# Substitutions in a nanobody modelled against a Bacteroidales DUF6057 family protein

Target, a DUF6057 family protein from Bacteroidales or possibly one domain of it: MLNLGPELSYLCDRDSTNRMAFEYLMSNLILSNQITRFAENLGRIRNFAYPSLPRLYEEALYSYKLGVDDETFQALGFTISQETEKRFRNYYILYQHKELKKLKEQFGDTFWYYLHFLSPYGNKIIDK

Starting nanobody, numbered sequentially rather than by an antibody scheme: EVQLVESGGGLVQAGGSLRLSCVASGITLKKIFNAWYRQPPGNERDWVATIEDDDTDYADSVKGRFTVSRDNAKNTLYLQMNSLEPEDTATYYCWDFVFNIWGQGTLVTVSS

A model of the two together, with the target as the first chain:
Amino acid sequence: MLNLGPELSYLCDRDSTNRMAFEYLMSNLILSNQITRFAENLGRIRNFAYPSLPRLYEEALYSYKLGVDDETFQALGFTISQETEKRFRNYYILYQHKELKKLKEQFGDTFWYYLHFLSPYGNKIIDK
Amino acid sequence: EVQLVESGGGLVQAGGSLRLSCVASGITLKKIFNAWYRQPPGNERDWVATIEDDDTDYADSVKGRFTVSRDNAKNTLYLQMNSLEPEDTATYYCWDFVFNIWGQGTLVTVSS
């Protein structure tokens, strides 16, 4: 049995310049639906020369923003692009109207679609 | 830790009323899409009611009898159920769209 989250977090703490450990940690948190832990660890990105947030990171971060109060989100020091906000609004409209074919075609590569339709971790939040 | 915890279920006679609560922790319910679902014994989960901001929507089978609401100060979602019928018997779940999380459920049994 392997719990990758704590091991990857340990590696990041031990060497803040270890990009591979950071990227595997963030991918693990995203794929396991640990949105809160993803947001709490996103600040580590400042140790690296990313020109902008990867799209999937920004999508997951937006979900976090929607789930916490404004002060909590502002404390992270990140901003969400207007494009991501518009894309989520369009995703939400298609979801509400049960336009499932269009939803998959237009948003099937997004974190939001993964979270709702593909993730094996469905209705589970891992927080330990 | 993000959690949704339902309460308020129980046994009630037909025609009676019951109020369910869903208390959230680790997530702020304002501004997000939340819903109530129910799962009758031996059946799949059915949508019951949705709230987004102050906009609400209901399944045809519960319109006029059920009311969904939210108390932001208590971070709690409510489902007021009036004029209960035996077919309302189910485990009731609250759900959050943004994180795609469910509570553990609370059982409602309506006797005739």

All structures and changes in binding described here were predicted by computation, and none was measured.

## F97L and I101K

In the binder's CDR3, Phe97 lay against target Phe88, Tyr91, Tyr92, Tyr95 and His116, and Ile101 touched target Ile125. Compared with the starting design, the first incumbent, F97L with I101K produced looser predicted binding. The binder shifted, Leu97 reached neither Phe88 nor Tyr91, and Lys101 found no steady partner. A smaller side chain among aromatic rings and a charge beside a hydrophobic residue could each have contributed.

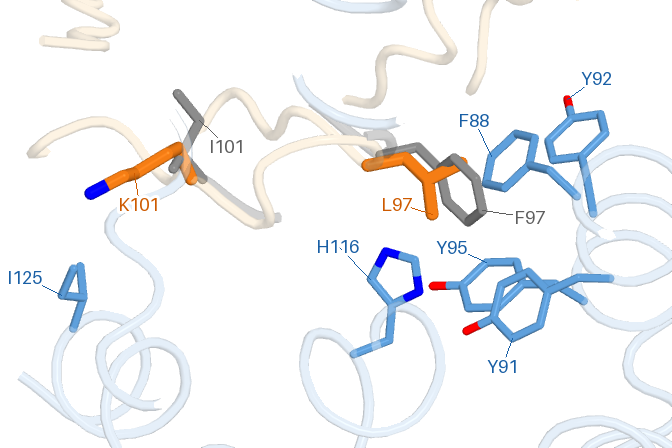
F97L and I101K beside target Phe88, Tyr91, Tyr92, Tyr95, His116 and Ile125, with old side chains gray, new ones orange and target residues blue. These views use one predicted model apiece and draw its polar contacts as dashes; the text counts only contacts that most of the models share.

## E52L and N100Q

Binder Glu52, in CDR2, rested on target Tyr92 and hydrogen-bonded to it. Asn100, in CDR3, bonded to the backbone of target Leu115 and touched Leu115 and His116. These substitutions probably left the binder holding the target far less tightly than the incumbent did. No reliable pose emerged, so the contacts could not explain the result.

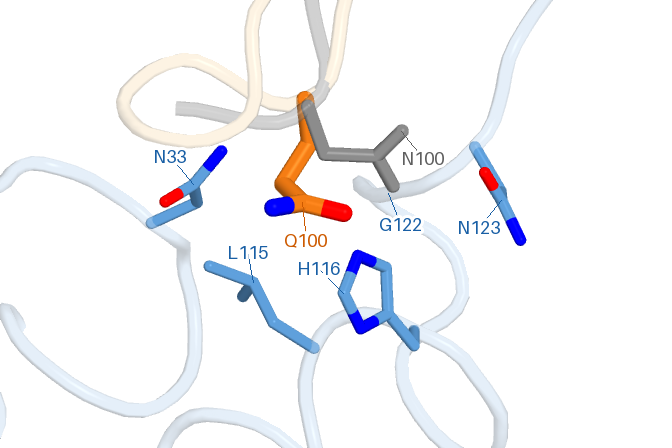
N100Q near target Asn33, Leu115, His116, Gly122 and Asn123.

## E52W and F97M

This design altered binder Glu52, the partner of target Tyr92, and Phe97, in the target's aromatic cluster. Against the incumbent, the predicted outcome was a large loss. The binder again could not be placed with confidence, and neither substitution could be singled out.

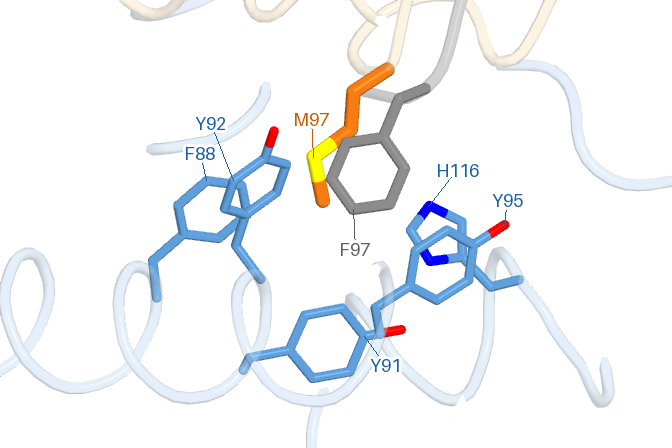
F97M among target Phe88, Tyr91, Tyr92, Tyr95 and His116.

## T28R and I32A

In CDR1, binder Thr28 made a backbone-to-backbone hydrogen bond with target Gly67 and touched Val68, while Ile32 leaned on target Leu66. On this prediction, T28R with I32A would make binding stronger, and the design became the incumbent.

Arg28 kept both of threonine's contacts, whereas Ala32 only grazed Leu66. The binder shifted, bringing its Phe33 onto target Phe88 and separating its Glu52 from target Tyr92. Arginine may have suited the acidic neighbourhood of target Asp69 and Asp70, but the contacts did not establish the cause of the gain.

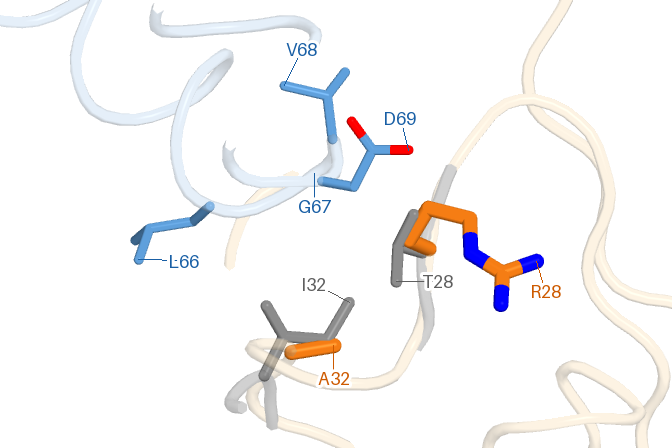
T28R and I32A beside target Leu66, Gly67, Val68 and Asp69.

## F99N

Binder Phe99, in CDR3, lay against target Ile35, Ser63 and Gly67. Relative to the incumbent, F99N produced about equivalent predicted binding and was not kept. Asn99 merely brushed target Asn33 and Leu115, which suggested that the phenyl ring was dispensable and the site tolerated a polar residue.

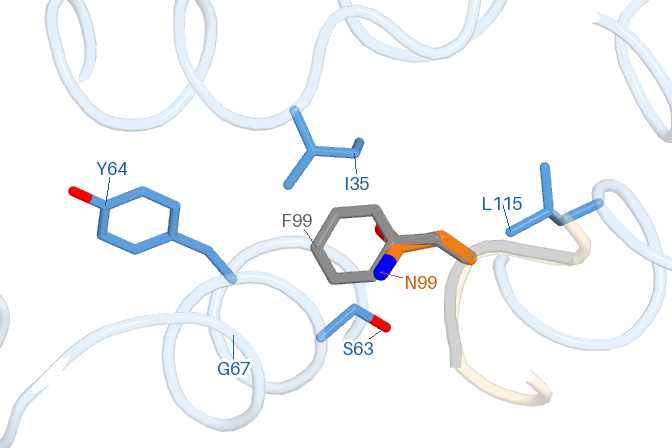
F99N near target Ile35, Ser63, Tyr64, Gly67 and Leu115.

## V98M

Binder Val98, also in CDR3, sat on Ser63 and Leu66 of a target helix. V98M probably left the binder attached far less tightly than the incumbent. Methionine kept both contacts and reached target Phe88, but binder Phe99 lost target Ser63 and Gly67. The larger side chain may have crowded a snug site and displaced the adjoining loop.

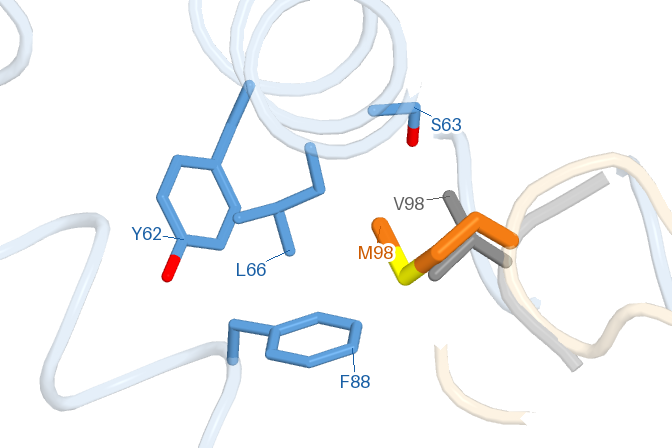
V98M beside target Tyr62, Ser63, Leu66 and Phe88.

## I27V and F33D

Within CDR1, binder Ile27 touched target Gly67, and Phe33 lay on target Phe88 and Tyr92. The computed outcome, with the incumbent as reference, was a loss.

In a shifted pose, Val27 still met Gly67, and Asp33 hydrogen-bonded to Tyr92 but lost Phe88. Binder Glu52 gained a bond to target Gln96, while Phe99 left target Ser63. The new bonds may not have repaid the cost of placing a charge against aromatic rings, although I27V could also have been responsible.

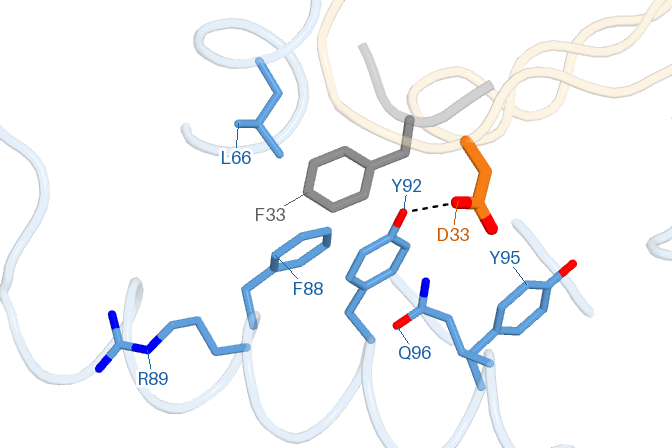
F33D near target Leu66, Phe88, Arg89, Tyr92, Tyr95 and Gln96.

## K31N and F97I

Binder Lys31, in CDR1, touched target Leu66 and formed a salt bridge with Asp70, while Phe97 occupied the target's aromatic cluster. On this prediction, the pair would make binding much weaker than the incumbent's.

Asn31 exchanged the salt bridge for hydrogen bonds to target Asp70 and the Val68 backbone, and Ile97 missed target Tyr91. The binder moved and picked up contacts elsewhere, but its Asn100 lost the bond to target Leu115. Both the missing charge and the missing ring were plausible causes.

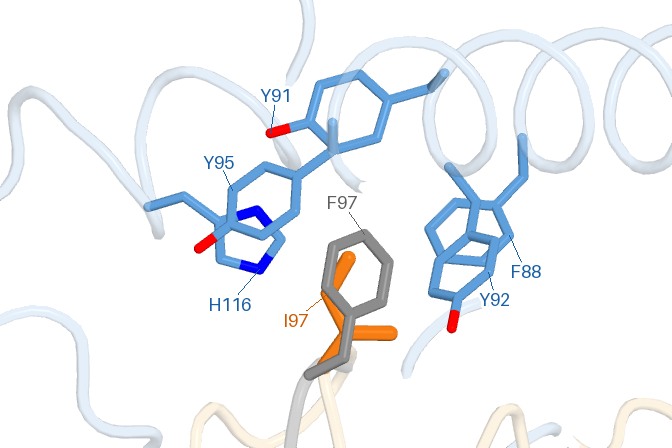
F97I among target Phe88, Tyr91, Tyr92, Tyr95 and His116.

## I27N

Binder Ile27 rested on target Gly67, at the end of a helix. Compared with the incumbent, I27N produced far looser predicted binding. Asn27 made no steady contact, the pose changed, and binder Arg28 lost both its bond to target Gly67 and its contact with Val68. The hydrophobic isoleucine probably helped hold CDR1 in position.

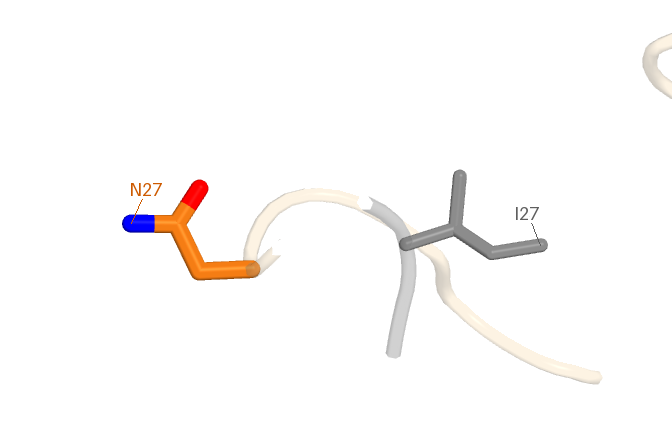
I27N, with the old binder laid onto the new pose and no target residue close enough to draw.

## V98I

This substitution added one carbon to binder Val98, which touched target Ser63 and Leu66. It probably left the binder holding the target less tightly than the incumbent did. Like methionine, isoleucine reached target Phe88 while binder Phe99 lost target Ser63. Binder Glu52 regained target Tyr92, but not to any net benefit. Both variants suggested that there was little room beyond valine.

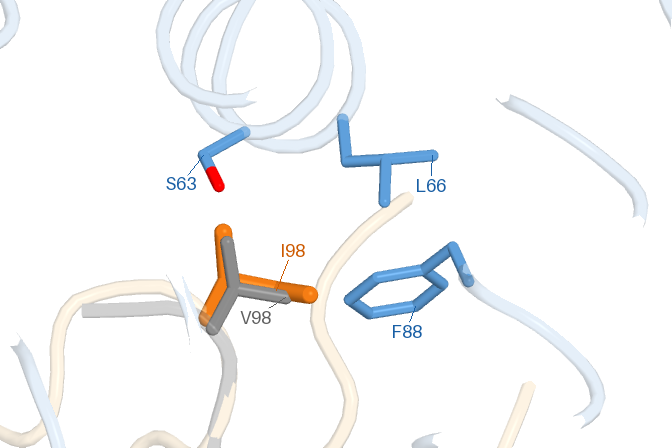
V98I beside target Ser63, Leu66 and Phe88.

## W95I and N100H

Binder Trp95, in CDR3, lay on target Tyr95. Asn100 touched target Leu115 and His116 and hydrogen-bonded to the Leu115 backbone and to Asn123. The predicted outcome against the incumbent was a large loss.

Ile95 had no steady contact, and His100 gave up Leu115 while bonding to target Tyr95 and Asn123. The binder shifted, forming new contacts that included a salt bridge from its Asp46 to target Lys98, but its Ile27 and Arg28 came away from the target. Losing either the broad tryptophan ring or the asparagine's backbone bond may have unseated it.

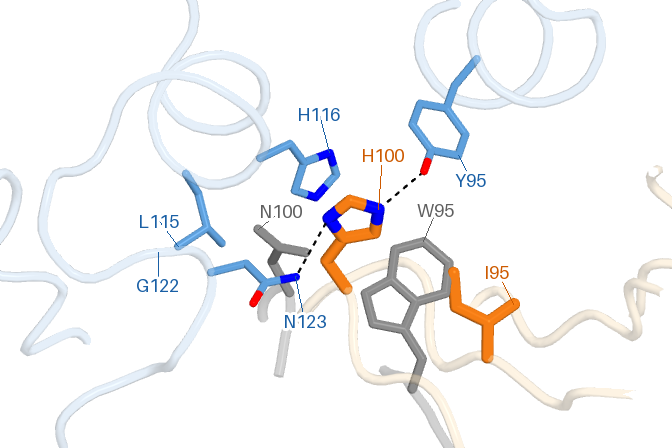
W95I and N100H near target Tyr95, Leu115, His116, Gly122 and Asn123.

## F33I

Binder Phe33 lay against the helical target residues Phe88 and Tyr92. On this prediction, F33I would make binding stronger, and it was carried into a new incumbent. Isoleucine kept both contacts, and binder Lys31 gained hydrogen bonds to the backbone of target Lys65 and Val68. A more compact hydrophobic residue may have let CDR1 settle closer.

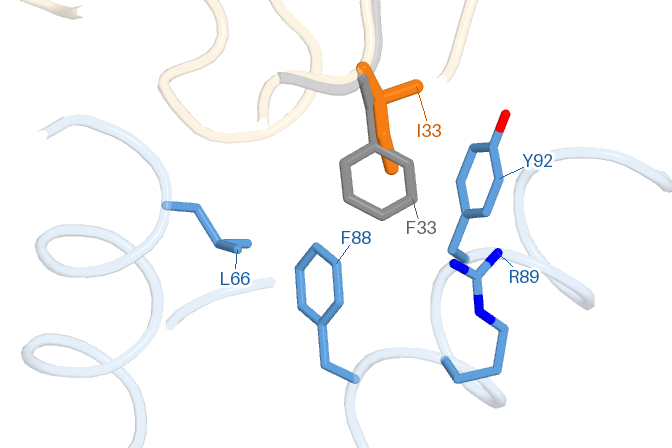
F33I near target Leu66, Phe88, Arg89 and Tyr92.

## T50N

Binder Thr50, in CDR2, only grazed target Tyr92. T50N produced roughly the same predicted binding as the incumbent and was not retained. Asparagine made an equally faint contact with target Gln96, as might be expected at the rim of an interface.

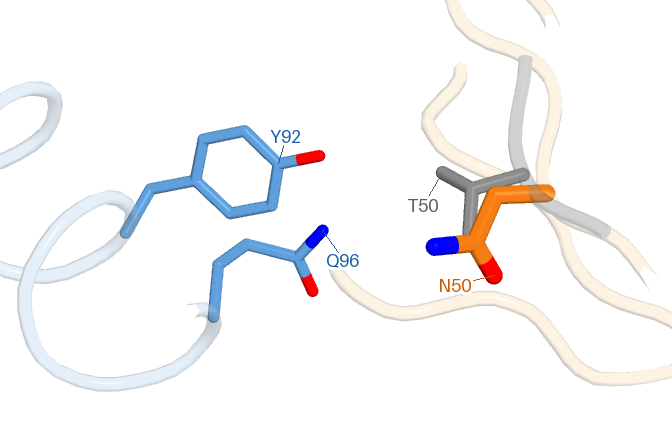
T50N near target Tyr92 and Gln96.

## K31Q and N100W

Binder Lys31 now bonded to the backbone of target Lys65 and Val68, touched Leu66 and paired with Asp70. Asn100 met target Leu115 and His116, bonding to the former's backbone. Together, the substitutions probably left the binder attached far less tightly than the incumbent.

Gln31 retained only a faint contact with Leu66. Trp100 spread onto target Tyr95, Tyr121, Gly122 and Ile125 and bonded to the backbone of Tyr121 instead of Leu115, while binder Trp102 lost target Asn123. The wider contact apparently could not offset the lost polar interactions, or was itself too bulky.

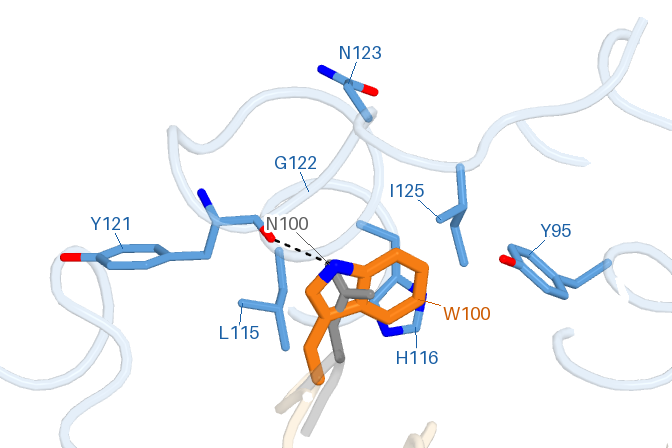
N100W among target Tyr95, Leu115, His116, Tyr121, Gly122, Asn123 and Ile125.

## I27V and T50I

At this stage binder Ile27 brushed target Gly67, and Thr50 brushed target Tyr92. Relative to the incumbent, the computed outcome was a loss. Val27 rested on Gly67, Ile50 remained peripheral, and binder Phe99 lost target Ser63. These small changes explained little, although both designs containing I27V had now fared worse.

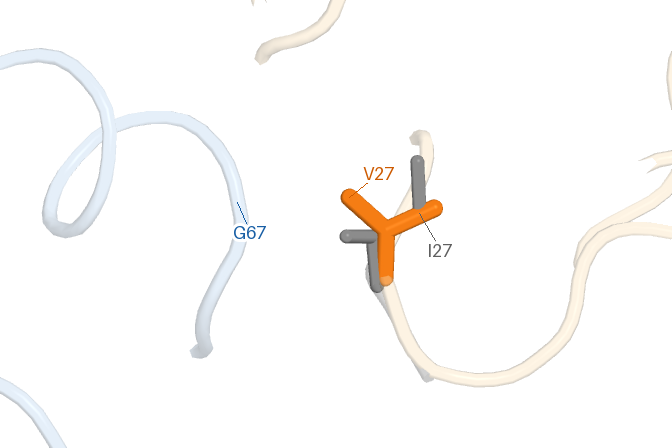
I27V beside target Gly67.

## A32L and F99H

Binder Ala32 scarcely reached target Leu66, and Phe99 lay on target Ile35, Ser63 and Gly67. On this prediction, A32L with F99H would make binding stronger than the incumbent's, and both were kept.

Leu32 covered target Leu66 and Gly67. His99 stayed against target Ser63, hydrogen-bonded to its backbone, and bonded through its own backbone to target Asn33. Restored hydrophobic packing and the new polar bonds were both plausible sources of the gain, and no design separated them.

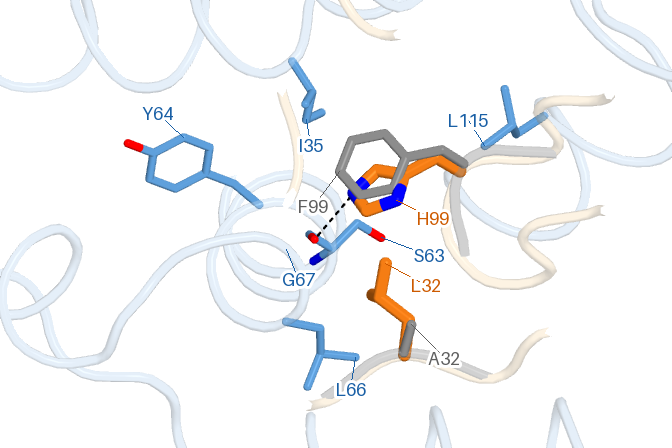
A32L and F99H near target Ile35, Ser63, Tyr64, Leu66, Gly67 and Leu115.

## The resulting nanobody

The best design overall carried T28R, I32L (by way of alanine), F33I and F99H. It was predicted to bind far more strongly than the start, with a confidently modelled interface that included salt bridges from binder Arg28 to target Asp69 and from binder Glu52 to target Arg89.

Final sequence: EVQLVESGGGLVQAGGSLRLSCVASGIRLKKLINAWYRQPPGNERDWVATIEDDDTDYADSVKGRFTVSRDNAKNTLYLQMNSLEPEDTATYYCWDFVHNIWGQGTLVTVSS

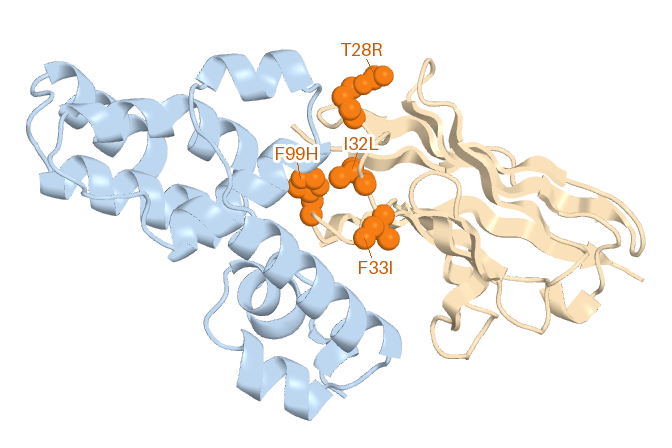
The final complex, with the target pale blue, the binder pale orange and side chains that differ from the start as orange spheres.

## What the target wants from a binder

The predictions favored a binder that gripped two patches. At the target's aromatic cluster, from Phe88 to Tyr95 together with His116, they favored binder Phe97 and Trp95, a compact hydrophobic isoleucine at 33, and Asn100 bonded to the target's Leu115 backbone. Every design replacing binder residue 95, 97 or 100 fared worse, though always alongside a second substitution.

Along target Ser63 to Asp70, they favored binder Val98, hydrophobic Ile27 and Leu32, and positive Arg28 and Lys31 facing the aspartates. Binder position 99 accepted polar side chains, with histidine in the best design, while position 50 appeared to contribute little.

The clearest changes to avoid, each tested alone, were enlarging binder Val98 and replacing Ile27 with the polar asparagine. Paired substitutions also argued against removing the charge of binder Lys31, placing aspartate at 33, or putting a large hydrophobic residue at 52. Additional contacts often failed to improve predicted binding when they came at the expense of existing ones.